The starting design was a 69-residue minibinder with two helices joined by a loop, both resting against the pyocin activator protein PrtN from Vibrio. All the structures and binding outcomes here came from computer prediction, with nothing measured in the lab.

The target sequence: MNEQALKKRIVLVTQQYGAEIPVKNICQRYFNCSVKTANERIKARTFALPAFRTTGTNSGDFFVAAEDLAELIETQRANAKAEWEAANSIH

The starting binder sequence: SEEEERRRREREARARTLEFYRRIRIELLIDIGRPKPGLSPEEARRENAELRGLLRSMIELYRAAAASA

Folding the sequences together gives this model.
């Protein structure tokens, strides 16, 4: 993991979504699912990121940490770049 | 009461957010001060300018969160 690239991603994600990000604000864009589906996956422990409530109860929105979302995005970006380079770097 | 507990959770969430912003600011300052021997002088200047822009963004986020307390 490139530490500078991750740090840039953390700042960008934080600017766009905040430090603790409601899953409902990101589930379609990053996971191509409804908030209902995302909540089901979180409860079943199959969601792609750690998620938590801030209420201390069984109700309320689920959140993810900006750092965790940033790490996911940067990992996916780096993997895609490596695949693109493998396909296009031959000369 | 329920309202008192909600207000306490909100204060705690804000405190975590401010601490997070402060930590990222410190890390950016360290990165700006770090020698960059693998870069040309122009590349190093561009990278530091980008880092300073990110630092400004974090300072503004901190101020906004602190002001809404």
């Amino acid at each position: 993991m490139n530490e500078q690239a991750l740090k840039k991603r953390i700042v960008l994600v934080t600017q766009q979504y905040g430090a603790e990000i409601p899953v409902k604000n990101i589930c379609q864009r990053y996971f191509n699912c409804s908030v209902k589906t995302a909540n089901e996956r979180i409860k079943a422990r199959t969601f792609a990121l750690p998620a938590f409530r801030t209420t201390g109860t069984n109700s309320g929105d689920f959140f993810v940490a900006a750092e965790d979302l940033a790490e996911l995005i940067e990992t996916q970006r780096a993997n895609a770049k490596a695949e693109w380079e493998a396909a296009n770097s031959i000369h | 009461s329920e309202e008192e507990e909600r207000r306490r959770r909100e204060r705690e969430a804000r405190a975590r957010t401010l601490e997070f912003y402060r930590r990222i600011r410190i890390e950016l300052l360290i990165d700006i001060g770090r020698p960059k021997p693998g870069l040309s002088p122009e590349e190093a200047r561009r990278e530091n300018a980008e880092l300073r822009g990110l630092l400004r963004s974090m300072i503004e986020l901190y101020r906004a969160a602190a002001a809404s307390a």

Much of the binder lay along a target helix running through K7, K8, I10, V11, T14 and Q15. On the binder's first helix, F20 nestled among the target's I10, T14, A19 and E67, while T17 met A19 and Y21 met T14. Binder residues E27, L28 and D31 gathered around the target's K7, with D31 forming a salt bridge. The binder's R16 and R23 made salt bridges to the target's E20 and E67, and its R9 reached the target's T55.

On the binder's second helix, E50 paired with the target's K8, L54 lay against K8 and V11, and M58 also covered V11. The binder's S57 hydrogen-bonded to the target's Q15, with L61 alongside. Each mutant was built from, and compared with, the best design up to that point, called the parent sequence.

The first mutant changed Y to V at position 21, R to I at 23, L to F at 28 and E to Y at 50. Predicted affinity turned out far lower. The parent's side chains had touched the target's T14, E67, K7 and K8, respectively, but the mutant could not be placed reliably on the target. Giving up the salt bridges to E67 and K8 may have hurt, though no single mutation could be blamed.

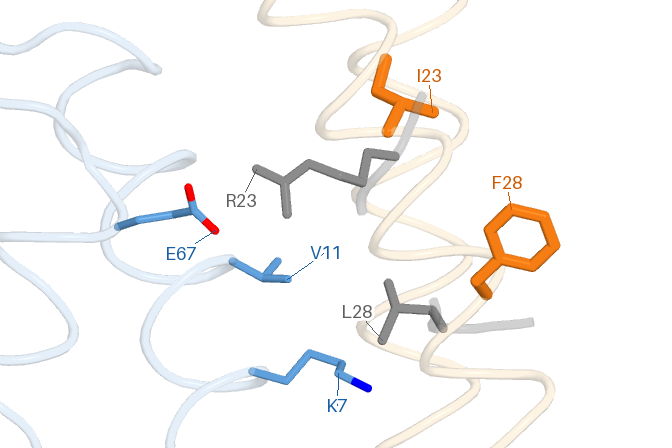
L to F at 28 and R to I at 23, overlaid on the parent's pose near target K7, V11 and E67, with old side chains in gray, new ones in orange and target residues in blue. Throughout, dashed lines are the polar contacts of just the one model drawn; the description keeps to bonds found in a majority of the models.

With A to R at position 64, on the second helix, the binder appeared in the model to bind more tightly. Neither side chain kept up a contact with the target. Elsewhere, the binder's E47 and L51 settled against the target's Q4, while packing was lost between binder F20 and target T14, binder E27 and target K7, and binder E50 and target K8. That exchange offered no clear explanation for the gain. R64 joined the parent sequence.

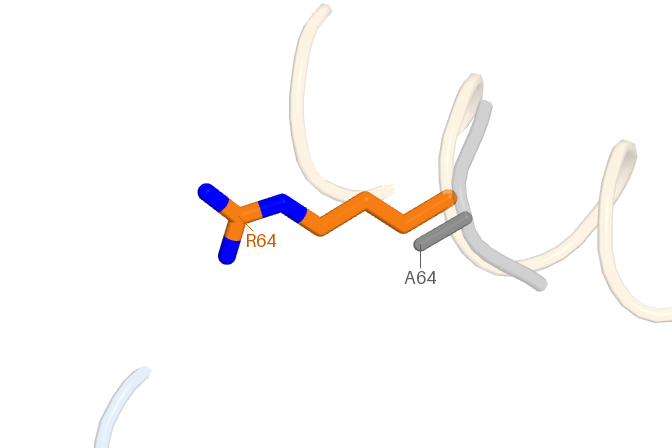
A to R at position 64, with no target residue near enough to draw.

For M to F at position 58, the computed result was much weaker binding. Both side chains rested on the target's V11, so the contacts alone did not account for the drop. Methionine is slender and flexible, and a rigid ring may have fitted less comfortably against the target helix. The parent kept its methionine.

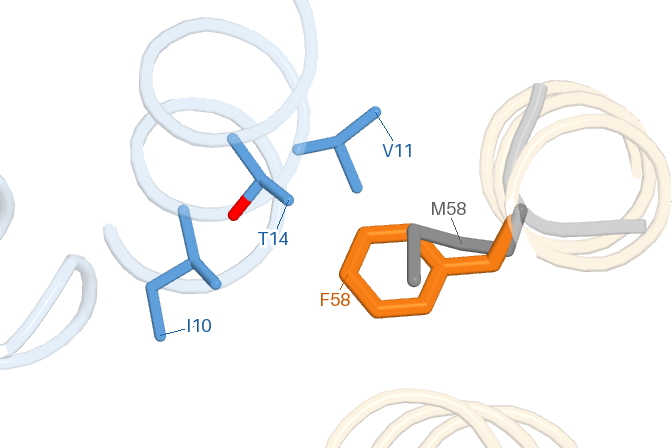
M to F at position 58, beside target I10, V11 and T14.

Following R to T at position 25, on the first helix, predicted affinity came out higher. Neither residue had a lasting contact with the target, although the binder's nearby E27 regained its packing against the target's K7. The effect was presumably indirect. T25 was carried forward along with R64.

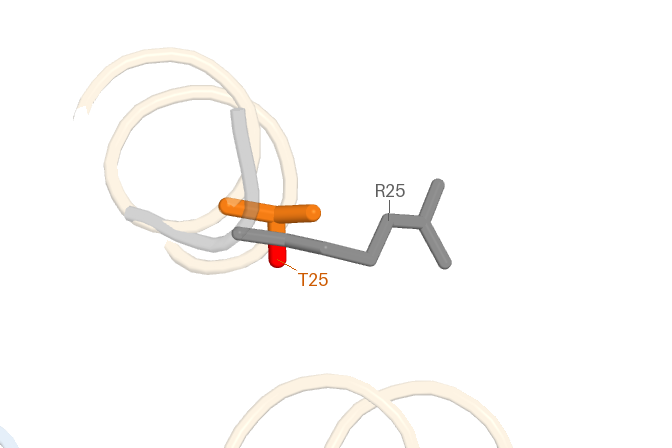
R to T at position 25, with no target residue within drawing range.

With M to F at position 58 made on this updated parent, the binder was predicted to hold the target less tightly. The ring now reached the target's T14 as well as V11, and the binder's F20 picked up the target's I10. However, the binder's D31 also came close to the target's E3, bringing like charges together. That repulsion might have contributed, but an awkward fit for the ring would better explain why phenylalanine lost on both parents.

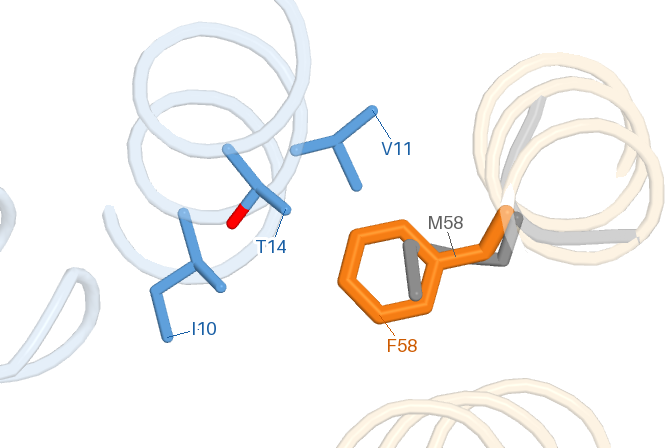
M to F at position 58 on the updated parent, with target I10, V11 and T14.

Another mutant combined R to Y at position 9, A to P at 13, F to L at 20 and L to V at 28. The calculation gave far weaker binding, and no dependable bound structure. In the parent, R9 had touched the target's T55, A13 had grazed its E20, F20 had met A19 and E67, and L28 had leaned on K7. Proline tends to disrupt a helix, and the side chains at 20 and 28 both shrank, so there were several plausible causes.

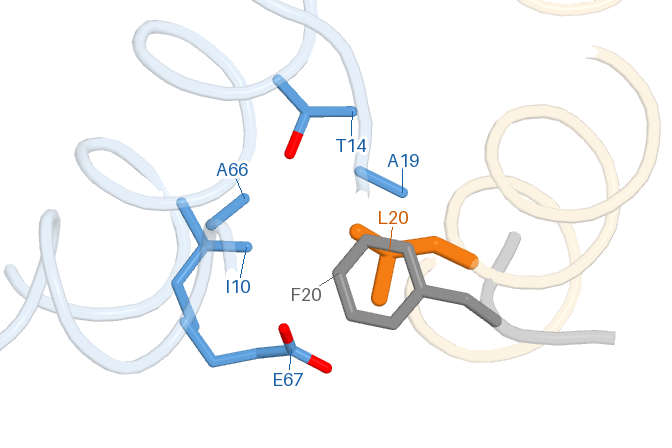
F to L at position 20, among target I10, T14, A19, A66 and E67.

Next came Y to L at position 21, I to L at 32, L to Y at 39 and E to A at 47. Modelled affinity turned out much higher. Where E47 had lain against the target's Q4, A47 hydrogen-bonded to it through the binder's backbone. L21 only brushed the target's T14, on which the tyrosine had rested, and the binder's F20 gained packing against the target's I10. Position 32 on the first helix and position 39 in the loop had no stable target contact before or after.

Smaller side chains at 21 and 47 may have let the binder settle more snugly, but the credit belonged to the group. All four mutations entered the parent sequence.

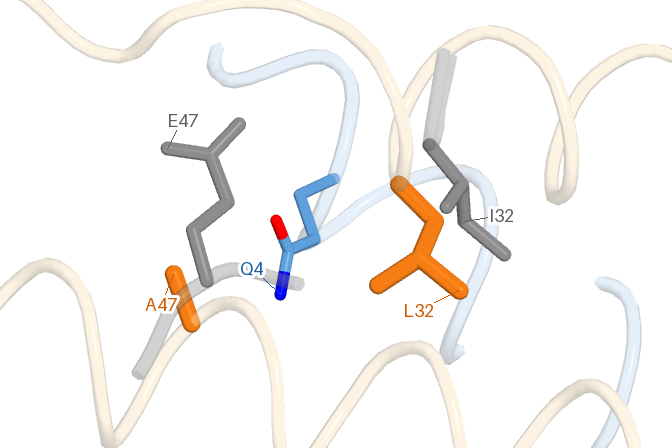
E to A at position 47 and I to L at 32, shown with target Q4.

With A to G at position 47, the binder appeared by prediction to bind about as tightly as before. The hydrogen bond to the target's Q4 survived, as would be expected for a bond made by the backbone. Alanine's methyl group seemed to add little, though with nothing gained the parent retained A47.

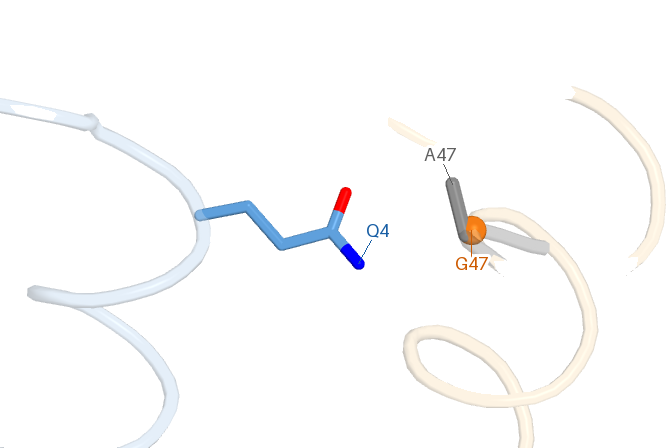
A to G at position 47, next to target Q4.

The mutant with R to S at position 9, T to M at 17, D to K at 31 and L to T at 51 was computed to bind far more weakly. These binder positions had contacted the target's T55, A19, K7 and Q4, respectively, and the new complex was too uncertain to read. The charge reversal at 31 was one suspect, since it replaced the salt-bridge partner of the target's K7 with another positive charge, but it was not tested alone.

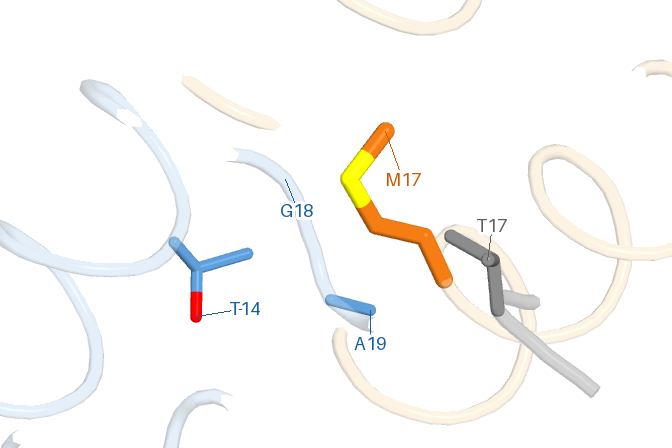
T to M at position 17, near target T14, G18 and A19.

After F to L at position 20 on its own, predicted affinity was far lower. In this parent, the phenylalanine spanned the target's I10, T14, A19 and E67, and with leucine the model found no convincing placement for the binder. Leucine is also hydrophobic, which suggested that the site needed the size and flat shape of the ring. This mutation might also have been enough to sink the earlier mutant that contained it.

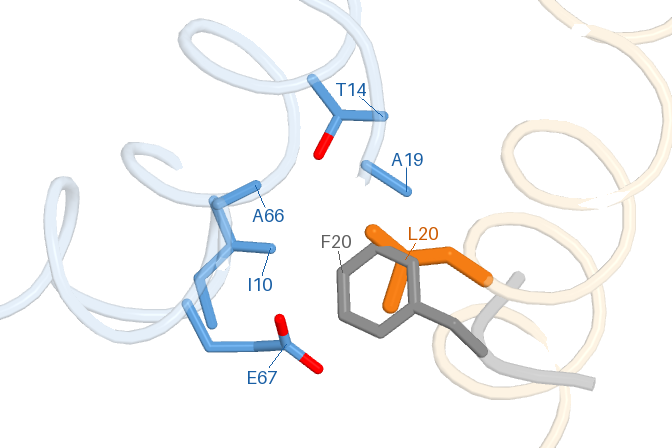
The lone F to L mutation at position 20, surrounded by target I10, T14, A19, A66 and E67.

With L to N at position 51, the modelled binder held the target much less tightly. Leucine had packed against the target's Q4, and asparagine hydrogen-bonded to it instead. Meanwhile, the binder's A47 lost its backbone bond to Q4, its F20 lost the target's I10, and its E27 lost the target's K7. The new polar contact apparently could not replace nonpolar packing that had helped seat the whole binder.

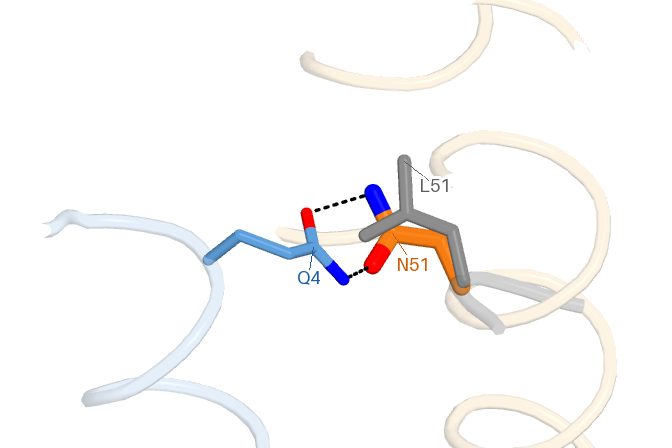
L to N at position 51, facing target Q4.

Computed for A to S at position 13, L to F at 21, E to D at 50 and L to V at 61 together was far weaker binding. No trustworthy arrangement emerged. The parent's A13 and L21 had only skimmed the target's E20 and T14, but E50 had hydrogen-bonded to Q4 and paired with K8, and L61 had covered T14 and Q15. The shorter side chains at 50 and 61 might have failed to reach, or the ring at 21 might have crowded the interface.

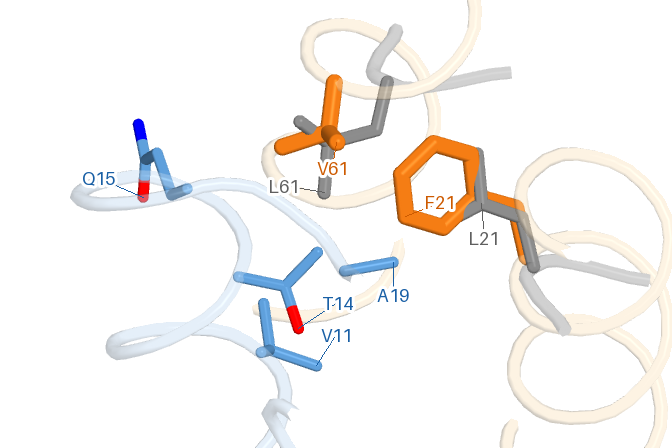
L to V at position 61 and L to F at 21, with target V11, T14, Q15 and A19.

Following R to A at position 9, R to S at 23, L to I at 51 and S to N at 57, affinity was predicted to be lower. Removing the arginines cost the contact with the target's T55 and the salt bridge to its E67. I51 still lay against the target's Q4, while N57 traded serine's hydrogen bond to Q15 for packing on V11 and Q15. The lost polar interactions may have outweighed that packing, though their separate effects remained unknown.

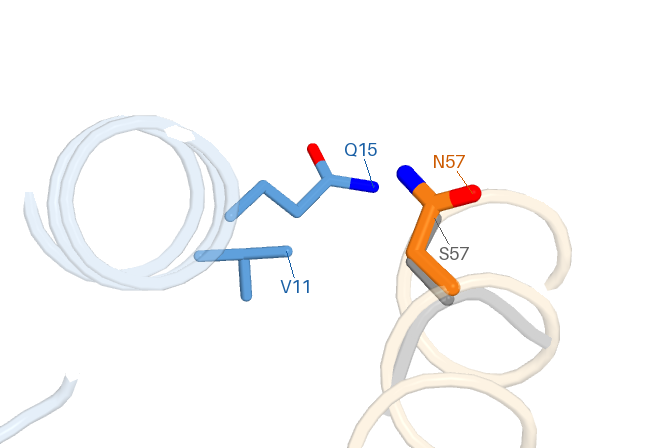
S to N at position 57, beside target V11 and Q15.

With R to T at position 16, the binder appeared in the prediction to bind less tightly. Arginine had formed a salt bridge with E20 on a target strand, whereas threonine, short and uncharged, scarcely reached it. As the only mutation, this was good evidence that the charge pair helped in the model.

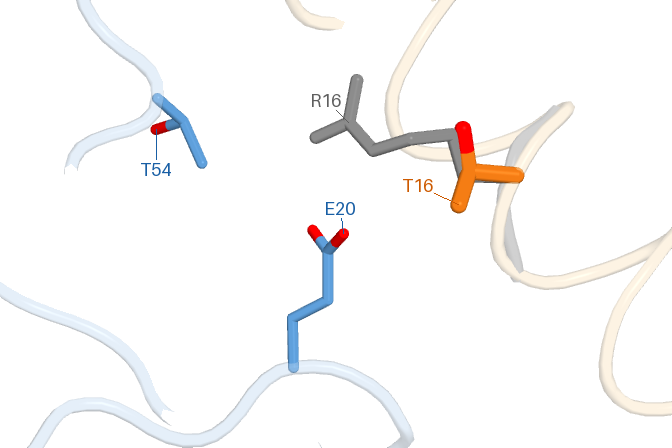
R to T at position 16, near target E20 and T54.

A further mutant changed R to K at position 23, E to D at 27, E to D at 50 and L to I at 51. Its computed binding was much weaker. K23 failed to keep the salt bridge to the target's E67, and D27 hardly touched K7. D50 lost the salt bridge to the target's K8 and the hydrogen bond to Q4, which both it and I51 now merely grazed. The binder's R9 also left the target's T55, although its F20 gained A66. Every charge had been preserved, so reach and shape probably mattered too.

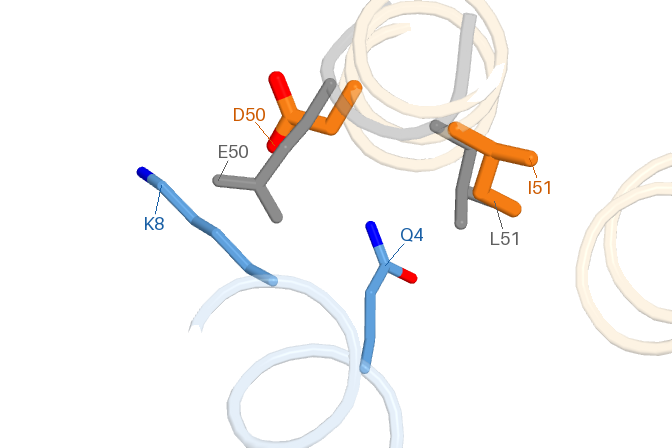
E to D at position 50 and L to I at 51, with target Q4 and K8.

Predicted affinity after L to N at position 28 turned out far lower. Leucine had packed against the target's K7, and the asparagine mutant had no well-defined position on the target. Lysine carries a long hydrocarbon stem beneath its charged tip, and a small polar amide was likely a poor partner for it.

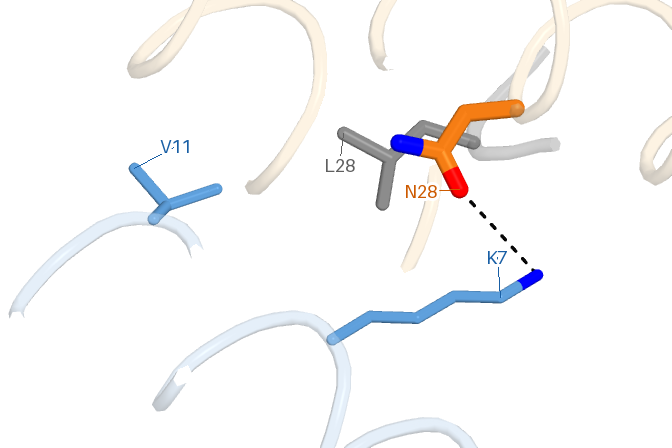
L to N at position 28, beside target K7 and V11.

With M to Y at position 58, the binder was expected to bind much less tightly. Methionine had covered the target's V11, but with tyrosine the model could not settle on a complex. Together with the phenylalanine results, this suggested that an aromatic ring fitted poorly here, and tyrosine's hydroxyl may have been a further burden on a nonpolar patch.

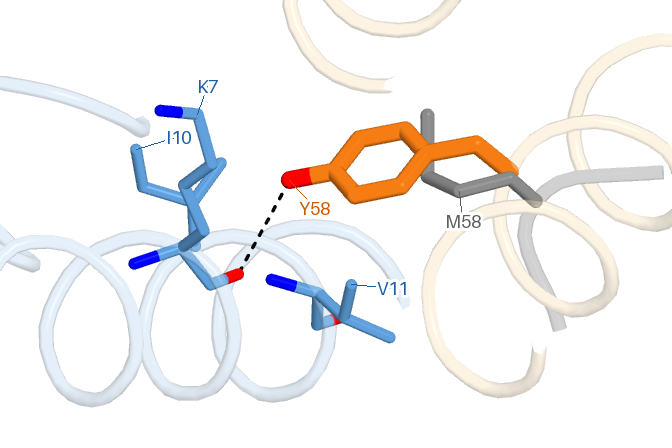
M to Y at position 58, near target K7, I10 and V11.

For F to H at position 20, L to S at 21, R to K at 23 and L to I at 54, the computation gave far weaker binding. The bound structure was again unreliable. The mutations altered the ring beside the target's I10 and A19, a light touch on T14, the salt bridge to E67 and the packing on K8 and V11. Given how position 20 had responded to leucine, the smaller, more polar histidine was a likely contributor, though it was not isolated.

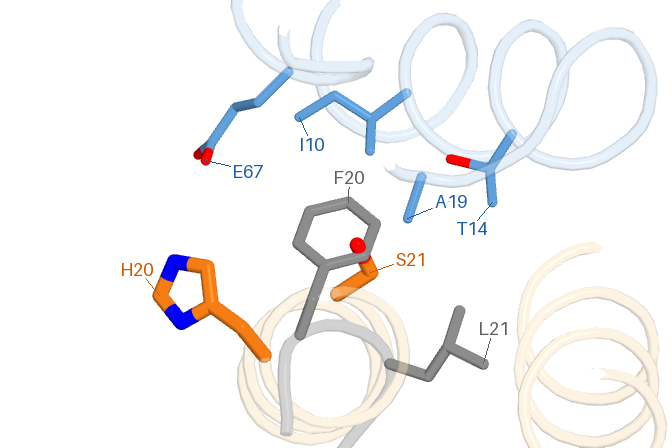
F to H at position 20 and L to S at 21, overlaid on the parent's pose with target I10, T14, A19 and E67.

Following E to Q at position 27, predicted affinity was essentially unchanged. Glutamine packed against the target's K7 as glutamate had, and the binder's D31 gained packing there too. Since the two side chains are similar in length, this position seemed to need reach more than charge. The parent kept E27.

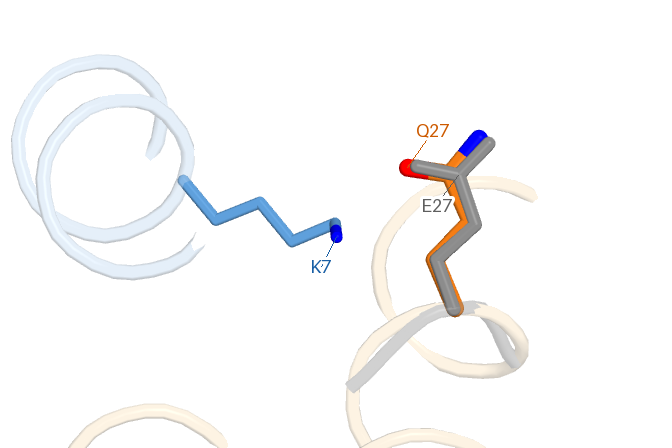
E to Q at position 27, against target K7.

The best design overall was therefore the parent carrying Y to L at 21, R to T at 25, I to L at 32, L to Y at 39, E to A at 47 and A to R at 64. It was predicted to bind far better than the starting design, with a confidently modelled interface.

Its sequence: SEEEERRRREREARARTLEFLRRITIELLIDLGRPKPGYSPEEARRANAELRGLLRSMIELYRRAAASA

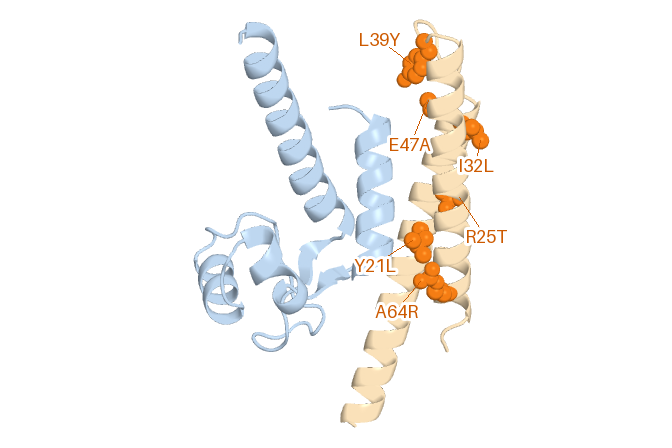
The whole final complex, with the target in pale blue, the binder in pale orange and side chains that differ from the start as orange spheres.

For this target, the predictions favored well-fitted nonpolar side chains along its helix: phenylalanine at binder position 20 over the target's I10, T14, A19 and E67, leucine at 28 against K7, leucine at 51 against Q4 and methionine at 58 on V11. Single mutations supported each of these, as they did arginine at 16 opposite the target's E20. The binder's R23, D31 and E50 supplied further salt bridges, L54 and L61 added packing, and S57 bonded to the target's Q15, but these were changed only in groups and their individual worth was less certain.

Binder position 47 did well with alanine or glycine, leaving the backbone to engage the target's Q4, and position 27 accepted glutamate or glutamine. The predictions argued against leucine at 20, asparagine at 28 or 51, aromatic rings at 58 and, more tentatively, shortening or reversing the charged side chains that met the target. They favored keeping those contacts intact while exploring positions with little or no direct contact, where most of the retained mutations lay.